The binder, a nanobody, covered a patch of strands and loops on a DUF3221 domain-containing protein from Bacillales. Its CDR2 lay along one target loop, while its CDR3 reached across that loop and the neighbouring strands. All structures and effects on binding described here were computed, not measured.

Target sequence: MKKLLTLFVAWSFLIAGCGQEQANDLEDQDSTSKQQEGIIVDIRETQDGRSQILVVPNISEEDISNKKEDELLNLAQEKEGAYYGFETSKYKELEVGAHVIVYWDGAQLDSDPPQRGIEKIDVVPK

Starting nanobody: EVQLVESGGGLVQPGRSLTLSCAASGFTSSIDTMGWYRQAPGKQRELVALISGGSTYYADSVKGRFTISRDNAKNSIYLQMNSLRPEDTALYYCAKIDGFFFSTSPEGYDYWGQGTQVTVSS

The predicted pose of the binder on its target:
């Protein structure tokens, strides 16, 4: 099934780059926006229409093949992965093995892996 | 329905301490996310601290000075506020999400208290 909705391509350039860019072209938040690039190793739906993904940086799709849940969690801990939560309706076609860049506001629960909200998720083409 | 009642606010001098309490009626489990927001006059409501399970979050402006804790037997959370500064002056709200879900956005919270005022002034 190859119906990934990777239609994030066009919206970056409609804001005319008018004048000097401020240091923060993102929303004026309490903290500086952050990003993490990695592979989705697990997806789960939580209650009440909410979803969570586990993203692990610096691995390949082959590194997650044939691994059980505990092994994927260990990999995330070793590689400084994180959980990202969002409303399920915002991102319906994410798949395990997808390469993503997650943008988040810097706030996290101090679990290991940490738990974060999101600002957006971009799927990186293979 | 869950009700959240804050207490412990007041007028204090800079450098002093206060402890806020939030009692929840209908509190269900330690896996729920509860926390403290604050709103200064003319400002938007901002997240101060969260607790879920045993994991916590603190805004950078309060790290090292504020501590959130939970007492499940009393269905309560607390915010210990040390080294208070004038910029901590705000209406402090207790908030709760049913179940486990981390959010910094006020829209993600299911229940809110009415707030307790903290004023830090000489």

Residues were numbered sequentially along each chain, not by an antibody scheme.

Round 1 made the change Phe100Lys in CDR3, where the phenylalanine had rested against target Gln115. Compared with the start, it was predicted to give a better binder, and the variant became the working design. The lysine found no lasting partner, but the pose shifted and binder Leu50 came against target Leu109. The gain may have come from that resettling.

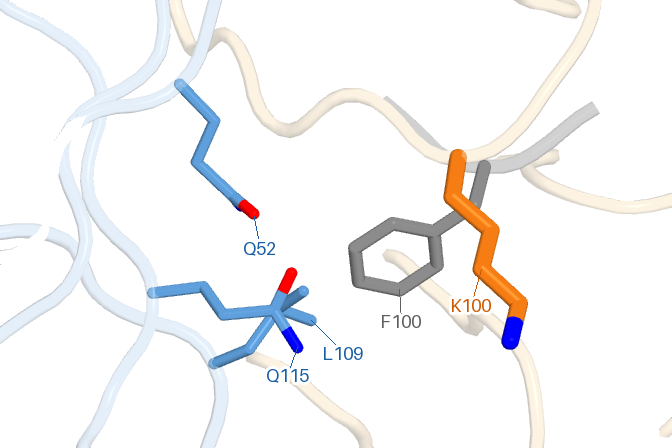
Phe100Lys is shown with the old side chain in gray, the new one in orange, and target Gln52, Leu109 and Gln115 in blue. Only one of the repeated predictions is pictured each time, with dashes for its possible hydrogen bonds; the description keeps to bonds found in a majority of the models.

Round 2 tried Ser55Val in CDR2, at a serine lying against target Leu109 and Ser111. The model expected binding to fall steeply, and the change was dropped. No reliable pose emerged. A branched side chain may have been too bulky so close to the target loop.

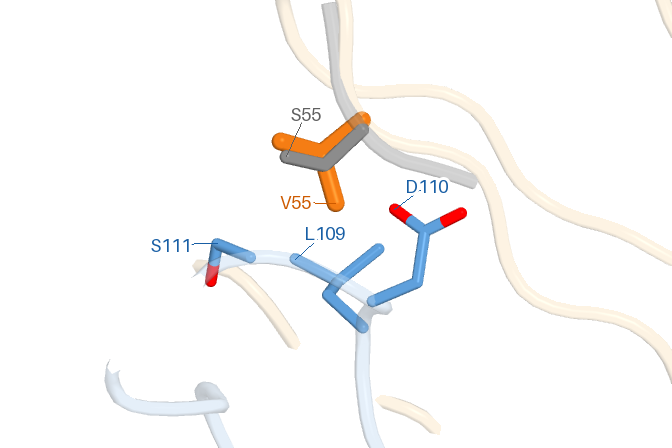
Ser55Val is laid onto the earlier pose, beside target Leu109, Asp110 and Ser111.

Round 3 paired Tyr57Gln in CDR2 with Ile97Gln in CDR3. The tyrosine had leaned on target Ala107 and Gln108, while the isoleucine only grazed target Arg50. The variant was judged likely to bind far less avidly than the working design and was set aside. It could not be placed with confidence. Both changes put a flexible amide where a largely nonpolar group had been, and either could have been responsible.

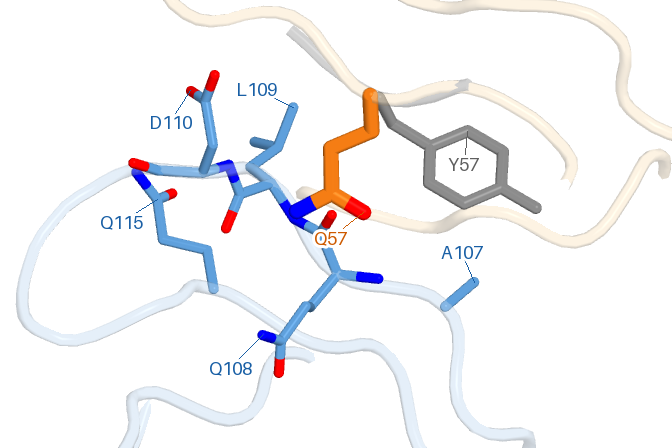
Tyr57Gln is superimposed on the earlier pose, near target Ala107, Gln108 and Leu109.

Round 4 tested Phe102Tyr in CDR3, where the ring sat among target Ala107, Gln108, Leu109, Gln115 and Arg116. The modelled association seemed to deteriorate sharply, so phenylalanine stayed. No dependable arrangement was found. Tyrosine adds only a hydroxyl, which suggested that the site lacked either room or a partner for a polar tip.

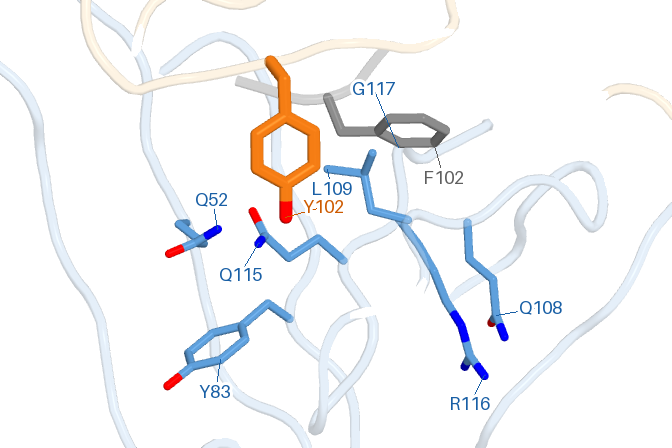
Phe102Tyr is laid onto the earlier pose, among target residues including Gln52, Tyr83, Leu109 and Gln115.

Round 5 introduced Gly108Asp in CDR3, at a glycine whose backbone hydrogen-bonded to target Arg50. The nanobody ended up with better predicted binding, and the change was kept. The backbone bond survived a shift in pose, but binder Leu50 lost its packing against target Leu109, and the new carboxylate lay near the like charge of target Glu87. These contacts did not explain the gain, though replacing a flexible glycine may have steadied the loop.

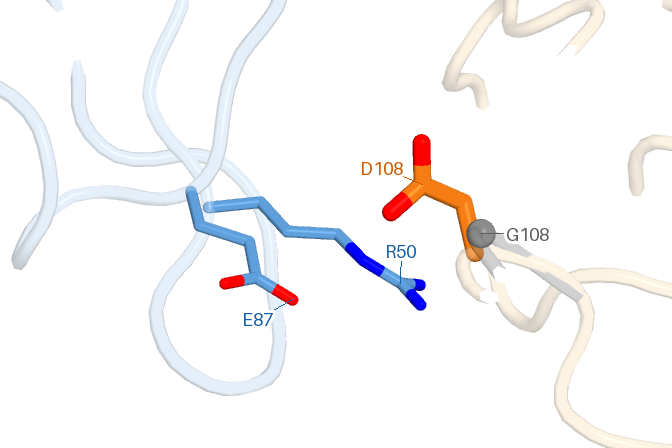
Gly108Asp is shown near target Arg50 and Glu87, with the old binder laid onto the new pose.

Round 6 combined Asp98Tyr and Phe102Asn in CDR3. The aspartate had been near the similarly charged target Asp48, and the phenylalanine in its niche by target Leu109 and Gln115. Scoring suggested much poorer binding, and neither change was retained. The variant had no convincing pose. Losing the ring's broad packing was a plausible cause, although the two effects were not separated.

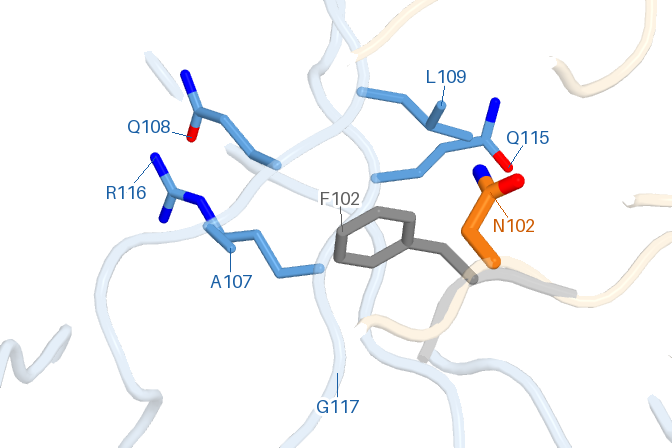
Phe102Asn is overlaid on the earlier pose, with target Ala107 to Leu109 and Gln115 to Gly117.

Round 7 tried Asp98Glu, lengthening the acidic side chain near target Asp48. Binding was predicted to be essentially unchanged, so the working design kept aspartate. In a shifted pose, the glutamate's backbone hydrogen-bonded to target Arg50. With the charge conserved, the extra reach apparently offered little.

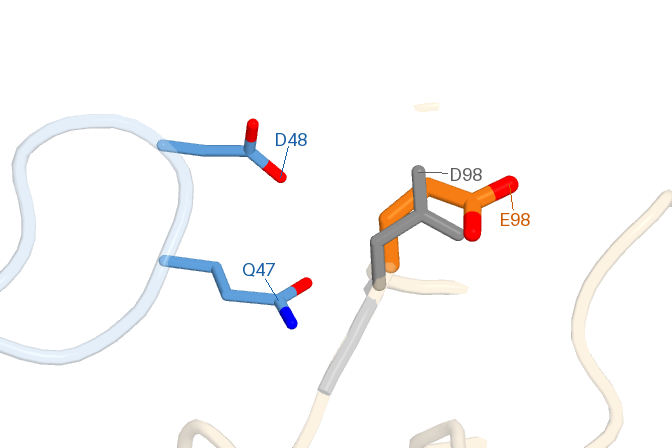
Asp98Glu is shown beside target Gln47 and Asp48.

Round 8 joined Thr56Arg with Ile97Asp. The CDR2 threonine had hydrogen-bonded to target Asp110 through both backbone and side chain, and the isoleucine had brushed target Arg50. The model expected a large fall in binding, and the pair was discarded. No trustworthy pose was obtained, even though each new charge was opposite to that of its target neighbour. Either change may have disturbed the local structure more than charge pairing could repay.

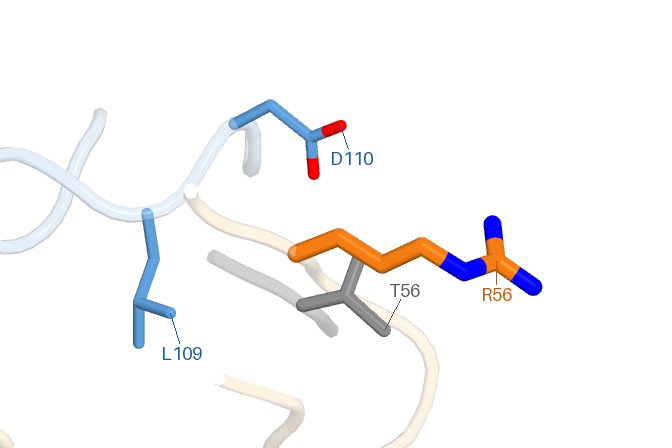
Thr56Arg is shown next to target Leu109 and Asp110.

Round 9 made Thr56His and Asp108Phe, replacing the threonine bonded to target Asp110 and the aspartate beside target Arg50 and Glu87. The variant was predicted to bind more avidly and became the working design. The histidine kept the backbone bonds to target Asp110, though not the side-chain one. The phenylalanine kept the backbone bond to target Arg50 and lay across target Arg50, Phe86 and Glu87, while binder Ser55 gained contact with target Ser111. Trading charge repulsion for packing plausibly helped, but neither change was tested alone.

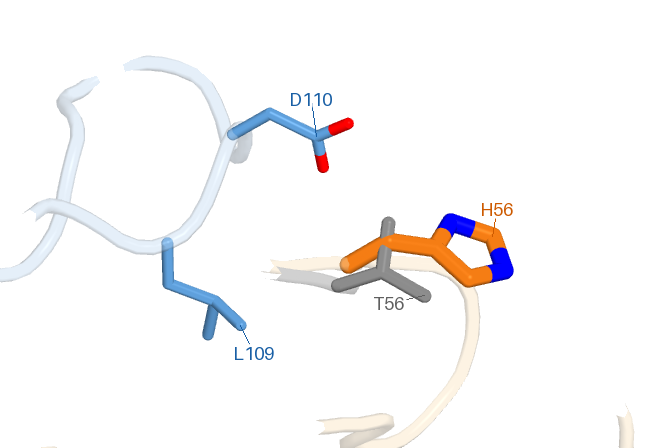
Thr56His is shown alongside target Leu109 and Asp110.

Round 10 tested Phe102Met, at the ring held between the target's Ala107 to Leu109 loop and its Gln115 and Arg116. The computed association seemed to worsen greatly, and the change was rejected. Methionine reached the same residues in a shifted pose, so the contacts alone did not explain the loss. A flexible chain probably filled the space less well than a flat, rigid ring.

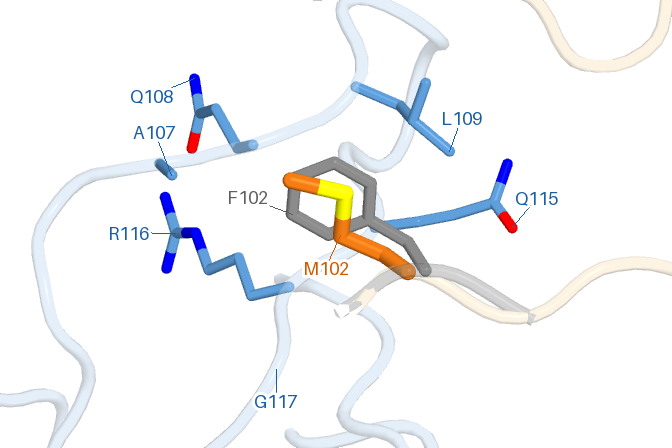
Phe102Met is shown among target Ala107 to Leu109 and Gln115 to Gly117.

Round 11 put Phe102Leu into the same niche. The nanobody came out binding far worse in the prediction, and phenylalanine remained. Leucine touched target Leu109, Gln115 and Arg116 but no longer Ala107 or Gln108. Binder Thr104 picked up target Ala107, while binder Phe108 lost its packing on target Arg50. Hydrophobicity without the ring's reach seemed insufficient.

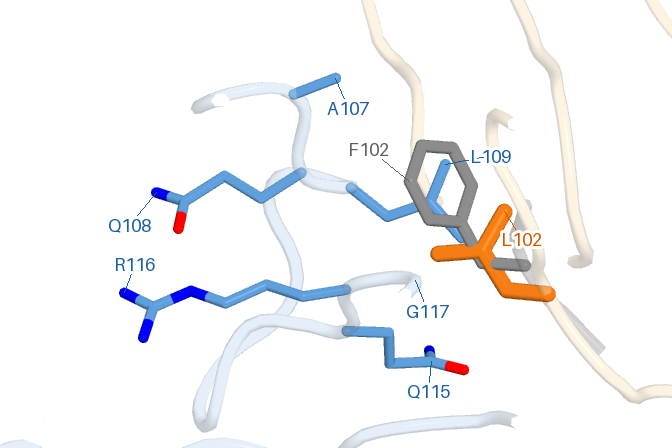
Phe102Leu is shown with target Ala107 to Leu109 and Gln115 to Gly117.

Round 12 combined His56Thr, at the backbone link to target Asp110, with Ile97Glu, at the fringe of target Arg50. Scoring pointed to much poorer binding, and both were dropped. The complex could not be modelled with confidence. Threonine had served in earlier working designs, so suspicion fell on the glutamate, although it was not isolated.

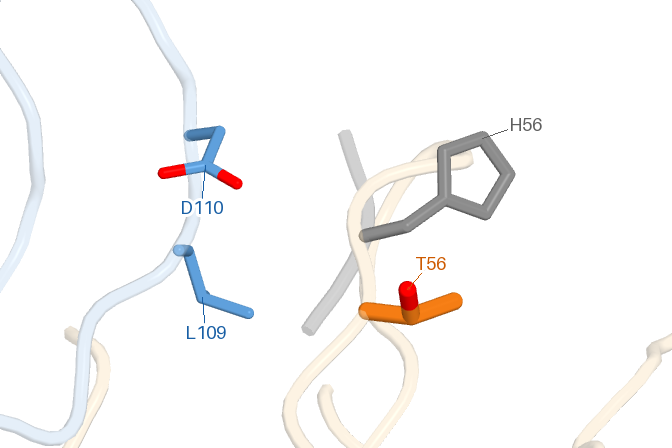
His56Thr is shown beside target Leu109 and Asp110.

Round 13 tried Ile97Ala, trimming the side chain that skimmed target Arg50. Against the working design, this was predicted to leave a poorer binder, so isoleucine stayed. Alanine still grazed the arginine, but binder Phe101 lost its packing with target Phe86, as did binder Phe108 with target Arg50. The isoleucine may therefore have acted as a nonpolar support for CDR3, which would also fit the rounds that placed polar residues there.

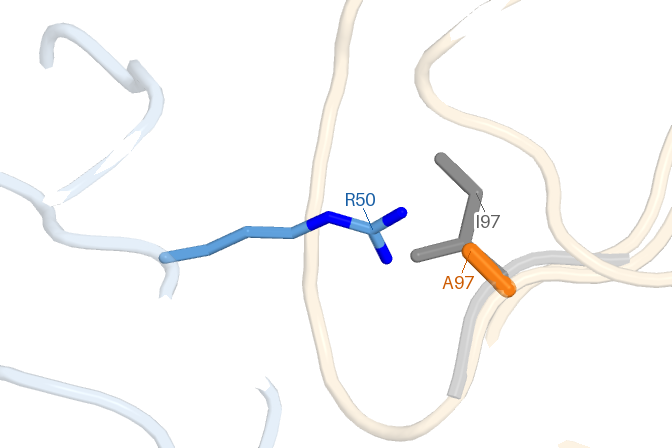
Ile97Ala is shown near target Arg50, with the old binder superimposed on the new pose.

Round 14 made Tyr57Gly, at the CDR2 ring then covering target Ala107, Gln108 and Leu109. The model expected binding to drop heavily, and the change was not kept. Glycine made only glancing contact with target Gln108, Leu109 and Asp110, the pose moved, and binder Phe102 lost target Ala107. The tyrosine probably both covered the loop and helped seat the rest of the interface.

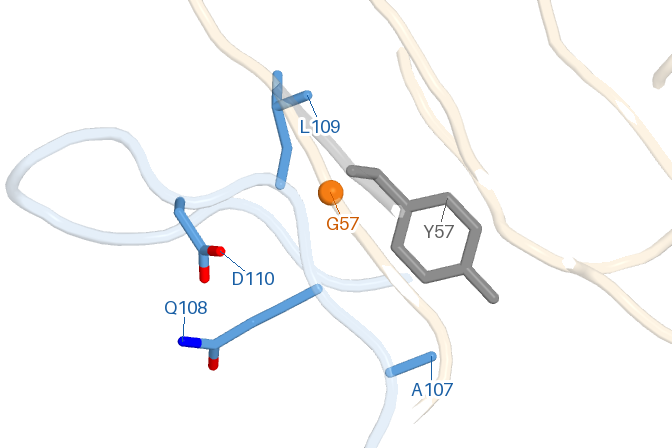
Tyr57Gly is shown against target Ala107, Gln108, Leu109 and Asp110.

Round 15 paired Leu50His in CDR2 with Ser105Lys in CDR3. The leucine had only just reached target Leu109, and the serine had no consistent partner. The variant was expected to bind more avidly, and both changes were carried forward. The histidine remained a marginal contact, whereas the lysine hydrogen-bonded to the backbone of target Ile118. Its long side chain may have extended the interface, but a contribution from the histidine could not be excluded.

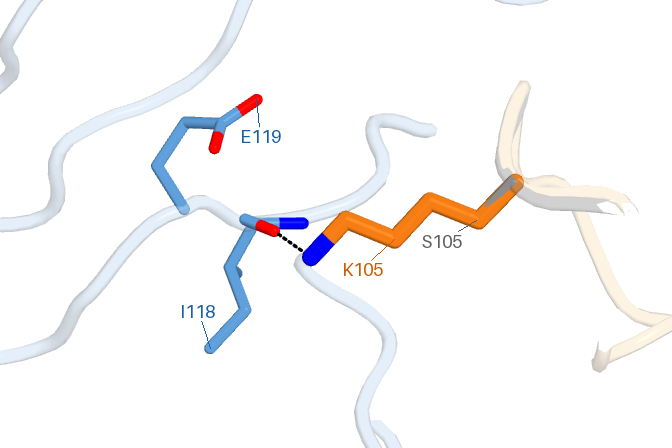
Ser105Lys is shown near target Ile118 and Glu119.

Round 16 applied Phe102Leu to this updated design, in which the ring still met target Ala107, Gln108, Leu109, Gln115 and Arg116. The predicted association deteriorated severely, and the change was discarded. This time leucine kept the loop contacts and formed a backbone-to-backbone bond with target Gly117, but gave up target Gln115 and Arg116. Binder Thr104 gained packing on target Asp105, and binder Asp98 neared the like charge of target Asp48. Binder Lys105 lost its new bond, while binder Ser55 and Phe108 lost packing on target Ser111 and Arg50, respectively. Leucine again seemed unable to span the niche.

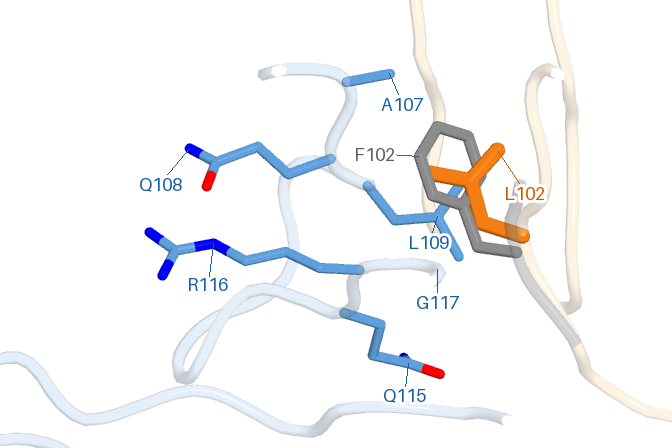
Phe102Leu is shown with target Ala107 to Leu109 and Gln115 to Gly117, the old binder laid onto the new pose.

Round 17 combined Ser55Arg, at the serine against target Leu109 and Ser111, with Phe102Leu in the niche by target Gln115. The nanobody ended up with far worse computed binding, and neither change was adopted. No credible pose was found. The leucine alone had already been very costly, so the arginine's effect could not be read.

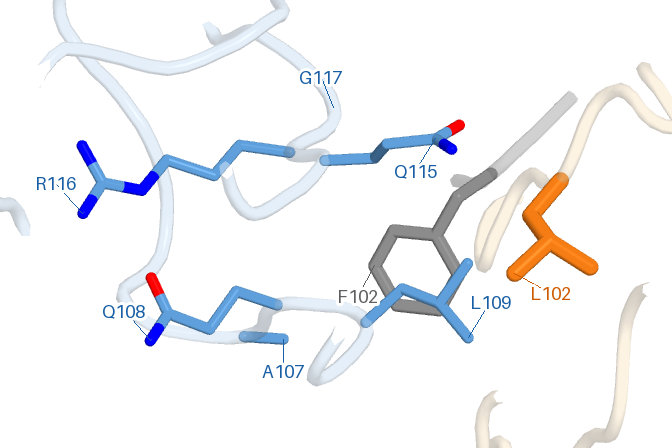
Phe102Leu is overlaid on the earlier pose, among target Ala107 to Leu109 and Gln115 to Gly117.

Round 18 tested Gly99Asn in CDR3, where the glycine had lightly touched target Gln47. Scoring suggested about the same binding, and glycine was retained. The asparagine hydrogen-bonded to target Asp48, but that bond may have done little more than replace bonds to water.

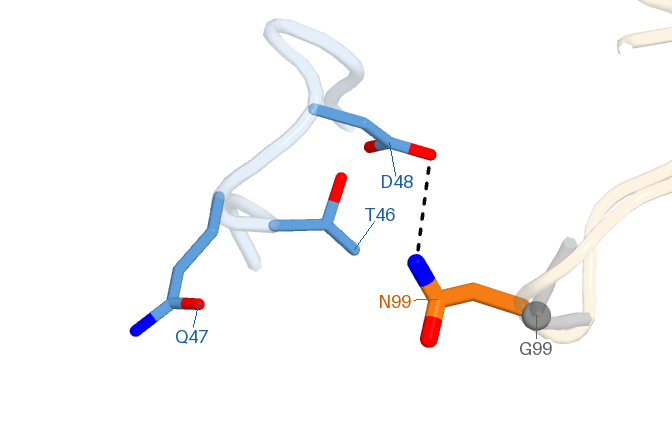
Gly99Asn is shown beside target Thr46, Gln47 and Asp48.

The best design overall came from round 15. It carried Leu50His, Thr56His, Phe100Lys, Ser105Lys and Gly108Phe, had a confidently modelled interface, and was predicted to bind far better than the start.

Final nanobody: EVQLVESGGGLVQPGRSLTLSCAASGFTSSIDTMGWYRQAPGKQRELVAHISGGSHYYADSVKGRFTISRDNAKNSIYLQMNSLRPEDTALYYCAKIDGKFFSTKPEFYDYWGQGTQVTVSS

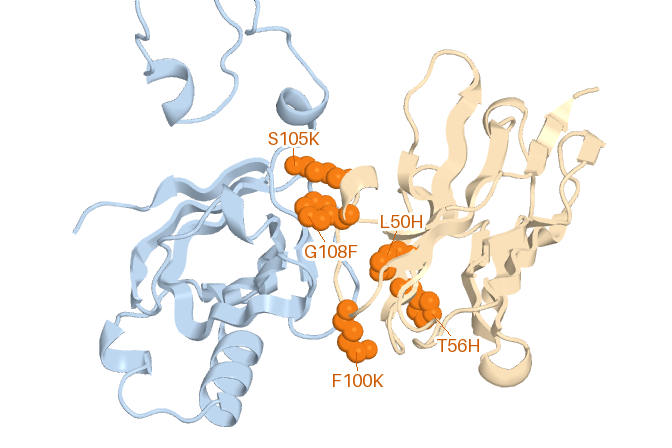
The whole final complex is shown with the target in pale blue, the binder in pale orange, and side chains that differ from the start as orange spheres.

Taken together, the predictions favored aromatic packing surrounded by hydrogen bonds. The clearest preference was for binder Phe102, bridging the target's Ala107 to Leu109 loop and its Gln115 and Arg116. In CDR2 they favored Tyr57 over that loop, a small Ser55, and a residue at position 56, histidine or threonine, whose backbone paired with target Asp110. In CDR3 they favored a bulky nonpolar Ile97 and lysine over phenylalanine at position 100. Binder Phe108 across target Arg50, Phe86 and Glu87, and binder Lys105 reaching target Ile118, were each favored as part of a pair. Binder Phe101 packed on target Arg50, Gly85 and Phe86, binder Thr104 bonded to target Asp105, and binder Asp110 formed a salt bridge with target Arg50, though none of these was varied.

The predictions argued against replacing binder Phe102 even with close relatives, stripping the ring from position 57, or putting valine at 55. Shrinking position 97 was also disfavored, as was every paired variant that made it polar. An opposite charge nearby or an added hydrogen bond was not in itself enough to improve predicted binding.